Scientist: The target is a DUF4313 domain-containing protein from Bacteroidales, possibly a single domain of it: MIMAKKVIKVGGCKFILLRWRDKWVFPLISYYLSGKDSPIYFALFSWNLKEGKFVRETTVTINFPKKPRGFCCQFVDTQNNGSSIIDWLVDNGFGLETKRSVTSGLTSYPEFYFVGGVNFHKYRRFCDDHPEISKFLRI

The starting binder is a 117-residue nanobody: QLQLVESGGGLVQAGGSLRLSCTASGSTSAMGWFRQGPGKEREFVASISSDGSRTYYVDSVKGRFTISRDNAKNTLYLQMNSLKSEDTAVYYCAATPAGYDSGLLHWGKGTRVTVSS

The two are predicted to dock like this:
């Protein structure tokens, strides 16, 4: 499947946006500072033209620093995002679902392996190279 | 806008020590150190919770590096002992501003550490 892309220019940088539901989003990849081995933070932001800021649409990952997870894996918040977010991640080249999950209370959260994803590495490299992205985020 | 300023980098002989500092311009929750060696991707080094009660280290630095923070001064520290040539890197301070989603990191400009044999 060919995934739609859109390019915007903000602060002299080209941001490649992907289609998620009815929105154009930028996958912001970062790290949680709690937990072993730099647990992956993954969130989707849209550009608000009137404010000149990226607005967080959703946080895709959920972090459980005391729960075991596989190396280079992170849990996905399918409770808030629906199970379709897993399909979106796979279809857009961000990795593969493992067969593991974590339970917190009555909710189960699937584990996702991001390091196998070509687009994961592209966006992670972009985010690592452009720490100034933080200047364009709405608080 | 949260700003992070690192200091304390420099040239040191293998087996030596350095102490890095990072001062934040405002309130933070968790803070940490990452590093990027020549030709390598940025990698996690250590992190510390907002109250200092929890710390995390990459295995290669355990027992040699100690992360700490002084919240009265908004300052994060990394004490680096028994330095090795593979520790050569630009060291970056990272923090989550208070009130932000816990994966949204702000970054310093980095401080260079060179370990010579």
């Amino acid at each position: 499947m060919i995934m739609a892309k859109k390019v915007i220019k903000v602060g002299g940088c080209k941001f490649i946006l992907l289609r998620w539901r009815d929105k154009w989003v930028f996958p912001l990849i970062s790290y949680y500072l709690s937990g072993k081995d730099s647990p992956i933070y993954f969130a989707l932001f849209s550009w608000n033209l009137k404010e000149g800021k990226f607005v967080r649409e959703t946080t895709v990952t959920i972090n459980f620093p005391k729960k075991p997870r596989g190396f280079c894996c992170q849990f996905v918040d399918t409770q808030n995002n629906g199970s379709s977010i897993i399909d979106w991640l796979v279809d857009n080249g961000f990795g593969l679902e493992t067969k593991r999950s974590v339970t917190s209370g009555l909710t189960s959260y699937p584990e996702f392996y991001f390091v196998g994803g070509v687009n994961f590495h592209k966006y992670r490299r972009f985010c690592d190279d452009h720490p100034e992205i933080s200047k364009f985020l709405r608080i | 806008q949260l700003q992070l300023v690192e200091s304390g980098g420099g040239l040191v002989q293998a087996g030596g020590s350095l102490r890095l500092s990072c001062t934040a311009s405002g309130s933070t929750s968790a803070m940490g150190w990452f590093r990027q060696g020549p030709g390598k991707e940025r990698e996690f080094v250590a992190s510390i919770s907002s109250d200092g009660s929890r710390t995390y280290y990459v295995d290669s630095v355990k027992g040699r590096f100690t992360i700490s923070r002084d919240n009265a001064k908004n300052t994060l520290y990394l004490q680096m002992n028994s330095l090795k040539s593979e520790d050569t890197a630009v060291y970056y301070c990272a923090a989550t501003p208070a009130g932000y989603d816990s994966g949204l990191l702000h970054w310093g400009k980095g401080t260079r550490v060179t370990v010579s044999s």

With residues numbered sequentially rather than by an antibody scheme, how does it sit?

Colleague: The structures and binding outcomes are all computed, so experiments might show something different. Binder A30, F34, S47 and L105 gather around target L33, in an exposed loop. Binder D101 forms a salt bridge with target R56, and binder L104 lies against target Y41 and F45. Binder E41, R42, H106 and W107 reach the target's C-terminal helical region.

Scientist: Binder G103 hydrogen-bonds through its backbone to target S30. What does G103M do?

Colleague: Predicted binding is greatly reduced, and no reliable pose emerges. Glycine may be needed for a close approach or a backbone shape that methionine cannot easily adopt.

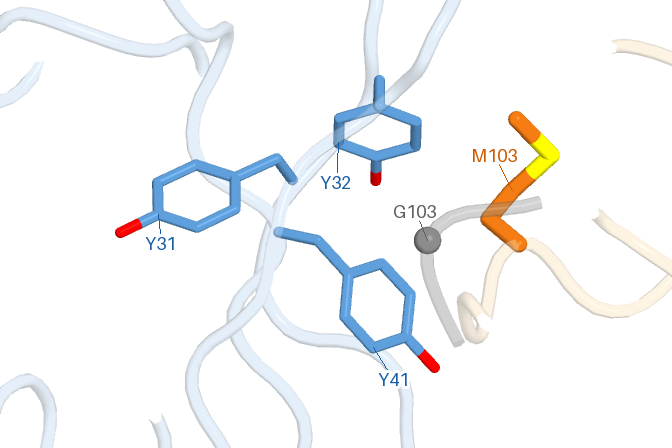
G103M is shown near target Y31, Y32 and Y41, with the old side chain gray, the new one orange and target residues blue. Dashes in these pictures mark polar contacts in a single prediction; the description keeps to bonds found in a majority of the models.

Scientist: What about Y100L, S102D and L105H together? Binder Y100 touches target I139, binder S102 grazes target Y31 and Y32, and binder L105 rests on target Y31 and L33.

Colleague: This variant is expected to reduce affinity. Binder L100 keeps target I139, while binder D102 meets target Y32 and L33 and hydrogen-bonds to target S34. Binder H105 loses target Y31, however, and binder E41 loses its salt bridge to target R124. Putting polar histidine on a hydrophobic patch may be the cost, though no replacement is isolated.

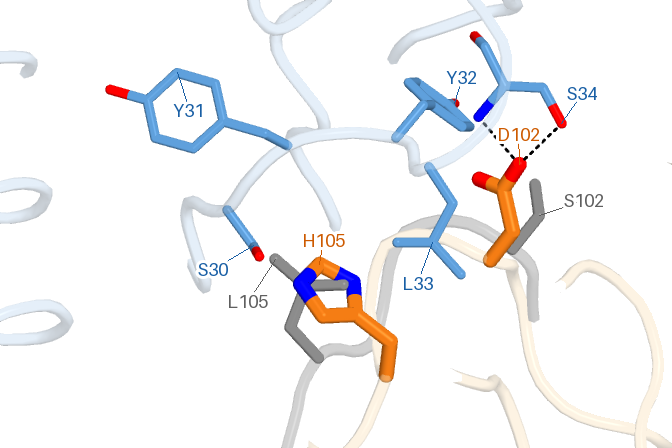
S102D and L105H are shown along target S30 to S34.

Scientist: Binder R54 sits near target K66, another positive charge. How does R54F fare?

Colleague: Predicted binding is essentially unchanged, so the starting design remains the running best. Phenylalanine lies against target K66 and removes the like-charge pairing, which apparently costs little.

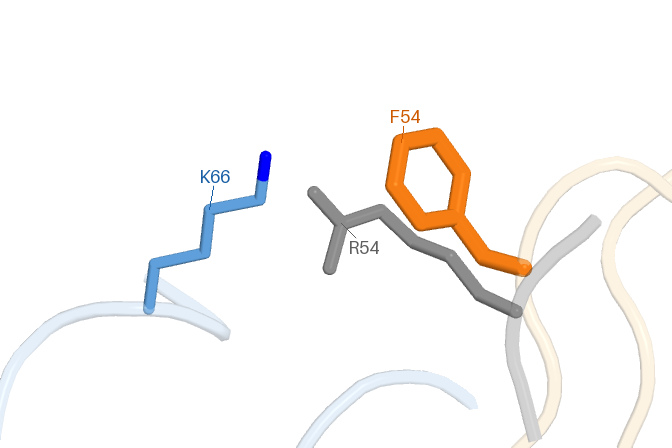
R54F is shown beside target K66.

Scientist: Suppose R54D comes with A94M and D101Y. Binder A94 skims target L33, and binder D101 hydrogen-bonds to target Y41 and T59 besides pairing with target R56.

Colleague: Predicted binding falls sharply, with no trustworthy pose. Losing the aspartate's polar network is a plausible cause, but so is crowding by methionine.

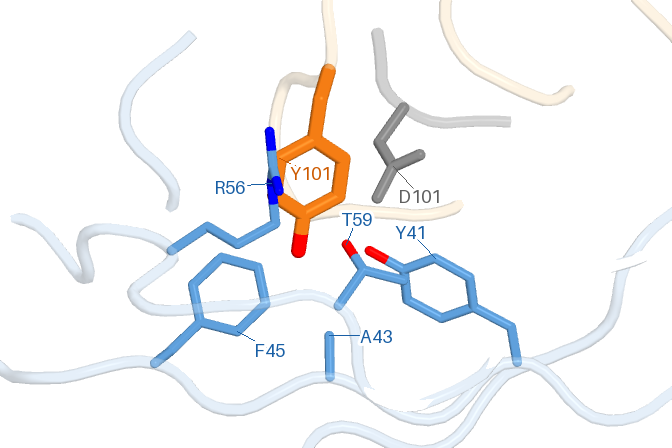
D101Y, laid onto the earlier design's pose, is shown with target Y41, F45, R56 and T59.

Scientist: Binder G32 only brushes target L33. What happens with G32W?

Colleague: It is expected to reduce affinity severely, and the binder cannot be placed with confidence. The large indole probably occupies room that the target's leucine needs.

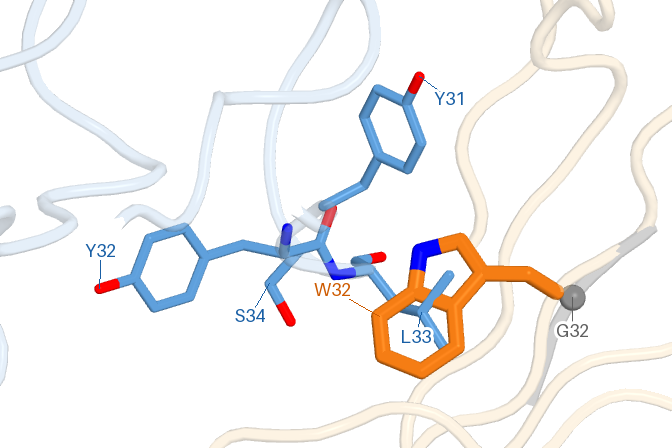
G32W, laid onto the earlier design's pose, is shown with target Y31 to S34.

Scientist: And S102E alone, where the serine hardly reaches target Y31 and Y32?

Colleague: Predicted binding is improved, and this becomes the running best. Glutamate settles against target Y32, probably because its longer chain spans a gap that serine leaves. Elsewhere, binder R42 gains a salt bridge with target D128, while some packing against target Y31 and S38 is lost.

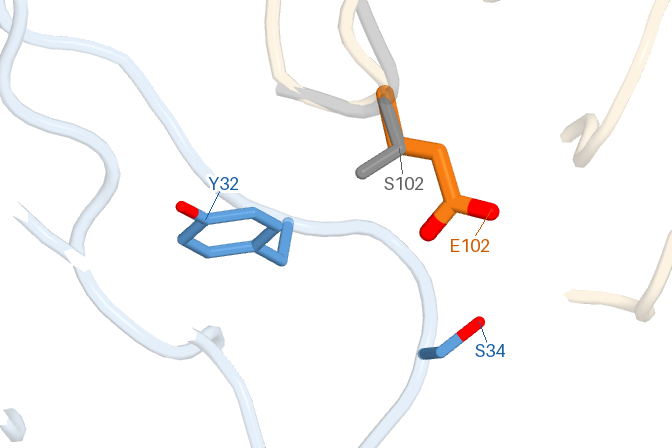
S102E is shown with target Y32 and S34.

Scientist: On that background come R54W, Y56N and Y100V. Binder R54 is just within reach of target K66, binder Y56 covers target S34 and G35, and binder Y100 meets target I139. What follows?

Colleague: The combination is expected to enhance affinity, and all three are carried forward. Binder W54 lies over target L33 and S34, binder N56 hydrogen-bonds to the backbone of target L33, and binder V100 still touches target I139. Binder F34 and F44 regain target Y31 and S38, respectively. A closer fit around the loop may explain the gain, but no single replacement can take the credit.

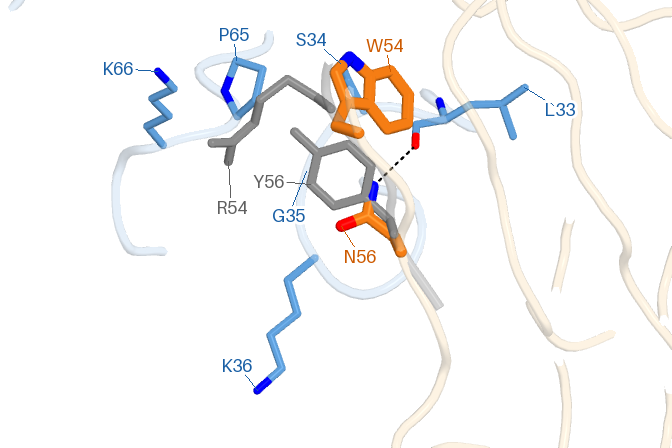
Y56N and R54W are shown with target L33 to K36, P65 and K66.

Scientist: What of W54D, N56Y and E102S? Binder W54 and N56 hold the loop as described, and binder E102 now hydrogen-bonds to target S34 as well as touching target Y32.

Colleague: Predicted binding is reduced. Binder Y56 returns to target S34 and G35, but binder D54 scarcely reaches target K66, and binder S102 only grazes target Y32 and Y41. Giving up the glutamate probably contributes, since it helps when introduced alone.

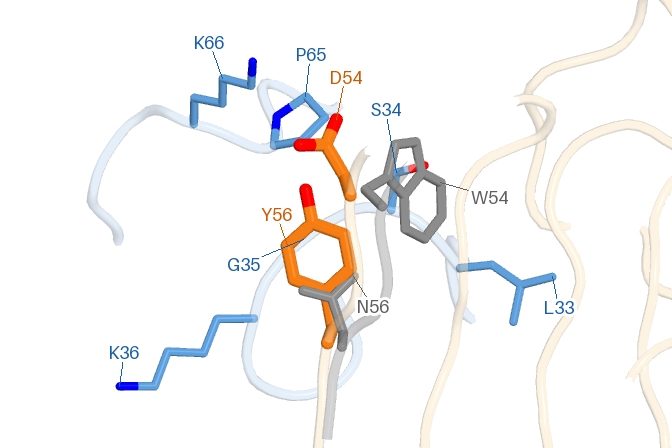
N56Y and W54D are shown with target L33 to K36, P65 and K66.

Scientist: Binder L104 contacts target Y41 and F45, binder L105 contacts target Y31 and L33, and binder H106 contacts target S134. How do L104F, L105Y and H106T do together?

Colleague: Predicted binding is greatly reduced, leaving no dependable pose to inspect. Two adjacent aromatic rings may be too bulky for the space the leucines fill, although the threonine's effect cannot be separated.

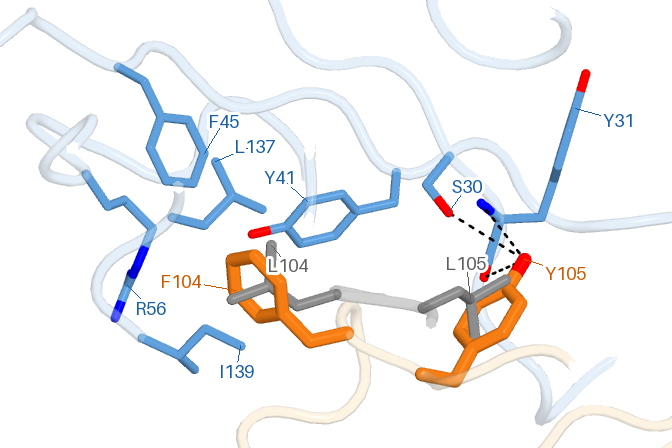
L104F and L105Y are shown with target Y31, Y41, F45 and L137.

Scientist: What about just L104I, at the leucine lying against target Y41 and F45?

Colleague: Predicted binding is improved, and I104 joins the running best. It keeps target Y41 and trades target F45 for L137. Binder D59 gains a salt bridge with target K36, while binder N56 loses its hydrogen bond to the loop. Isoleucine is the same size as leucine but branches closer to the backbone, a shape that may suit this hydrophobic patch better.

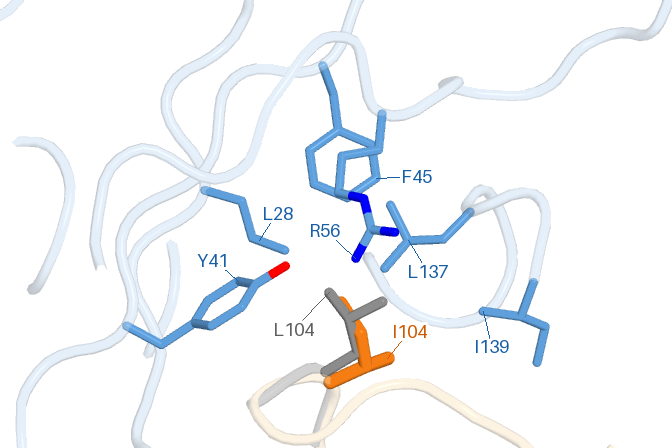
L104I is shown with target L28, Y41, F45 and L137.

Scientist: Consider W54R, D101N and E102S. Binder W54 covers target L33 and S34, binder D101 pairs with target R56, and binder E102 touches target Y32 and hydrogen-bonds to target L33 and S34.

Colleague: A large reduction in affinity is expected. Binder R54 finds no lasting partner, and binder N101 and S102 make only glancing contact with target R56 and Y32, respectively. Removing both carboxylates likely matters, as the salt bridge and the glutamate's hydrogen bonds go together.

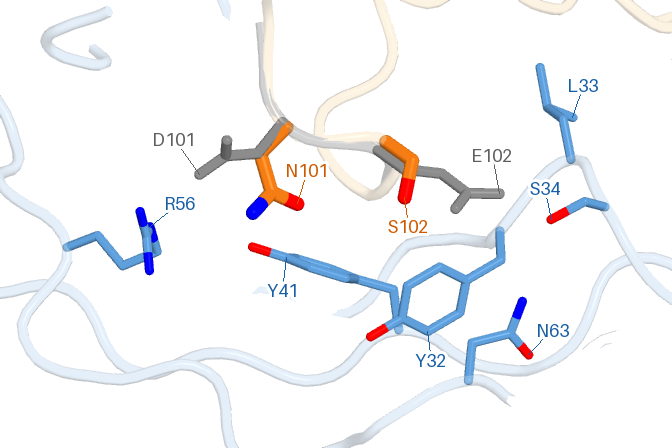
E102S and D101N are shown with target Y32, L33, S34 and R56.

Scientist: Binder S47 touches target L33 and hydrogen-bonds to its backbone. What does S47Y do?

Colleague: Predicted binding is strongly reduced. Tyrosine contacts target L33 and S34 but lacks the hydrogen bond, and binder F34 and F44 lose contacts around target D37 and S38. The ring may wedge the loop away from the binder.

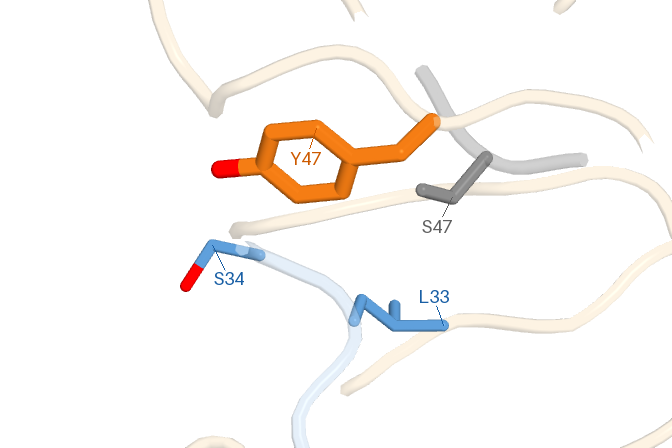
S47Y is shown with target L33 and S34.

Scientist: And W54T, replacing the tryptophan that lies over target L33 and S34?

Colleague: Predicted binding is about unchanged, and the running best keeps W54. Threonine makes no persistent target contact, which suggests that the tryptophan's packing adds little and may not be the source of the gain from R54W, Y56N and Y100V.

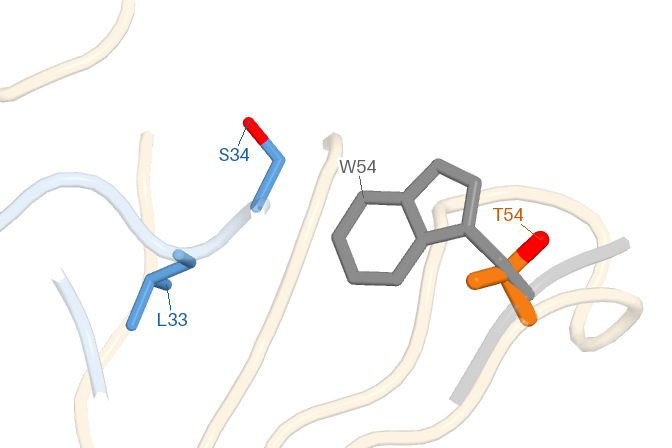
W54T is shown with target L33 and S34.

Scientist: Binder P97 has no consistent contact with the target. How does P97A fare?

Colleague: It is expected to reduce affinity greatly. Alanine has no consistent contact either, yet the pose moves: binder Q36 meets target D128 and D129, while binder F34 leaves target L33 and S38. Direct contacts at this position do not explain the result. Proline may brace the binder's long CDR3 loop, which carries residues 100 to 106.

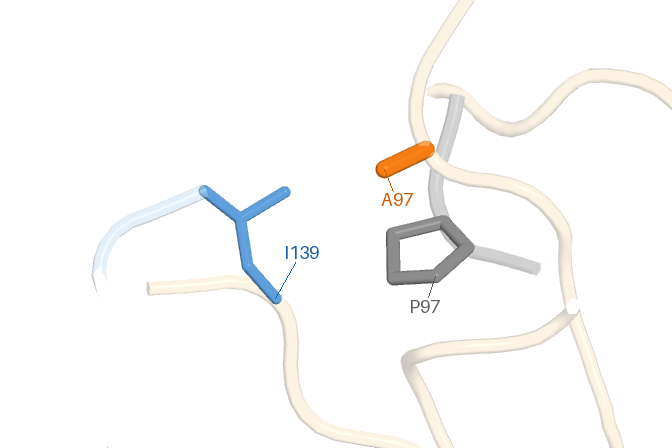
P97A is shown with target I139.

Scientist: What happens with L105K, where the leucine rests on target Y31 and L33?

Colleague: Predicted binding drops steeply. Lysine still touches target L33 and hydrogen-bonds to target S30 and the backbone of target Y31, but packing against that tyrosine is lost, from binder F34 too. The new bonds probably cannot repay the cost of placing a charge in a hydrophobic site.

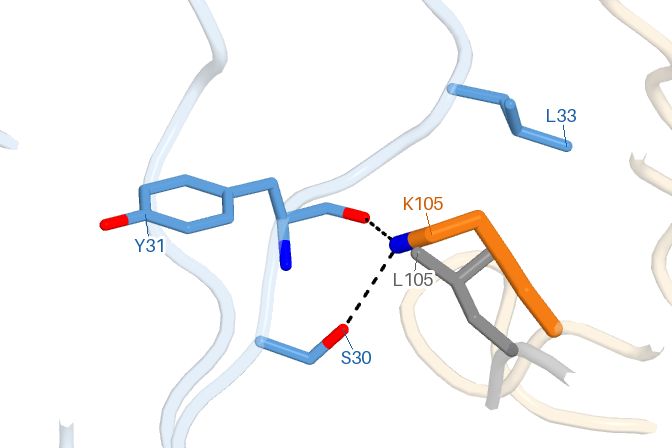
L105K is shown with target S30, Y31 and L33.

Scientist: Binder H106 leans on target S134. What about H106Q?

Colleague: Predicted binding is effectively unchanged, so histidine stays. Glutamine hydrogen-bonds to the same serine, apparently an even exchange.

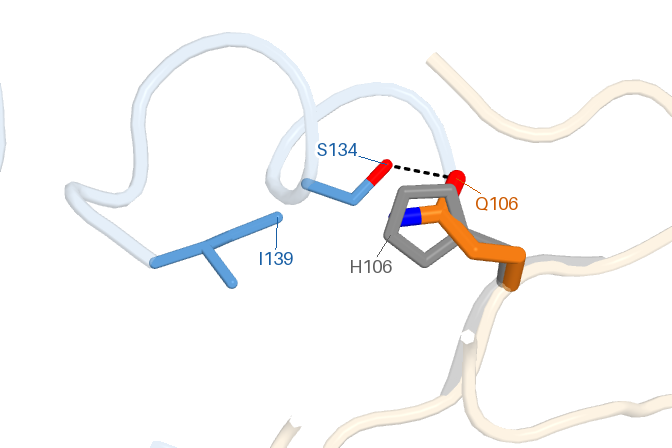
H106Q is shown with target S134 and I139.

Scientist: Take S47I, W54N and D101V together. Binder S47 bonds to the backbone of target L33, binder W54 covers target L33 and S34, and binder D101 pairs with target R56.

Colleague: Predicted binding is much reduced, and no convincing pose is found. Isoleucine cannot make serine's side-chain hydrogen bond, nor valine a salt bridge. Either seems a likelier cause than the asparagine, given that position 54 tolerates other single replacements.

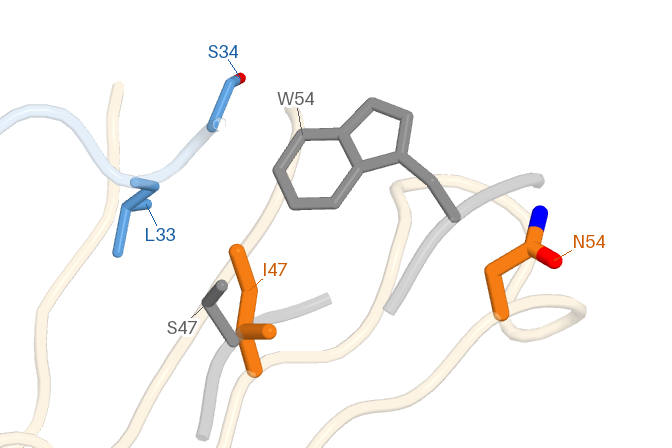
S47I and W54N are shown with target L33 and S34.

Scientist: And S47L alone, at that same serine bonded to target L33?

Colleague: This is expected to reduce affinity sharply. Leucine touches target L33 without the hydrogen bond, and the binder shifts, losing contacts with target D37 and S38 while gaining others at target R124 and D129. As with tyrosine, the site seems to need something small and polar.

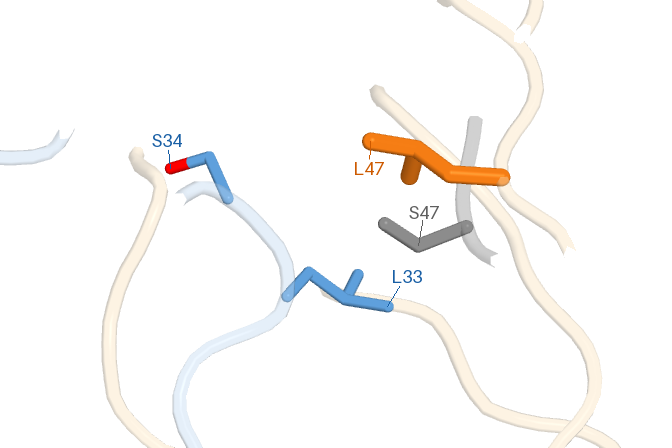
S47L is shown with target L33 and S34.

Scientist: Which design is best overall?

Colleague: The one carrying R54W, Y56N, Y100V, S102E and L104I. Its predicted binding is greatly improved over the start, and its interface is modelled with confidence: QLQLVESGGGLVQAGGSLRLSCTASGSTSAMGWFRQGPGKEREFVASISSDGSWTNYVDSVKGRFTISRDNAKNTLYLQMNSLKSEDTAVYYCAATPAGVDEGILHWGKGTRVTVSS

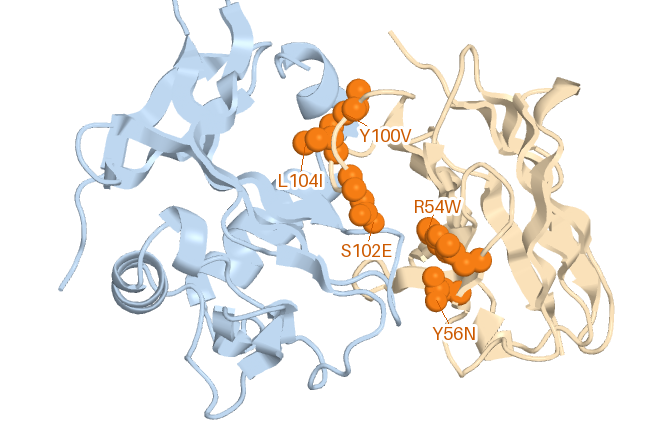
The whole final complex is shown with the target pale blue, the binder pale orange and the side chains that differ from the start as orange spheres.

Scientist: What does this target want from a binder?

Colleague: The predictions favor a close fit around target Y31 to S34. On the binder, that means glycine at 32, a small hydrogen-bonding serine at 47, hydrophobic leucine at 105, and glutamate at 102 to reach target Y32 and the loop backbone. They also favor binder G103 beside target S30, binder I104 against target Y41 and L137, and binder P97, probably for loop shape. Binder D101 looks worth keeping opposite target R56, though it is only replaced in combinations. Binder positions 54 and 106 appear more forgiving. The predictions argue against bulk at binder 32, 47 or 103, a positive charge at 105, and losing the proline at 97.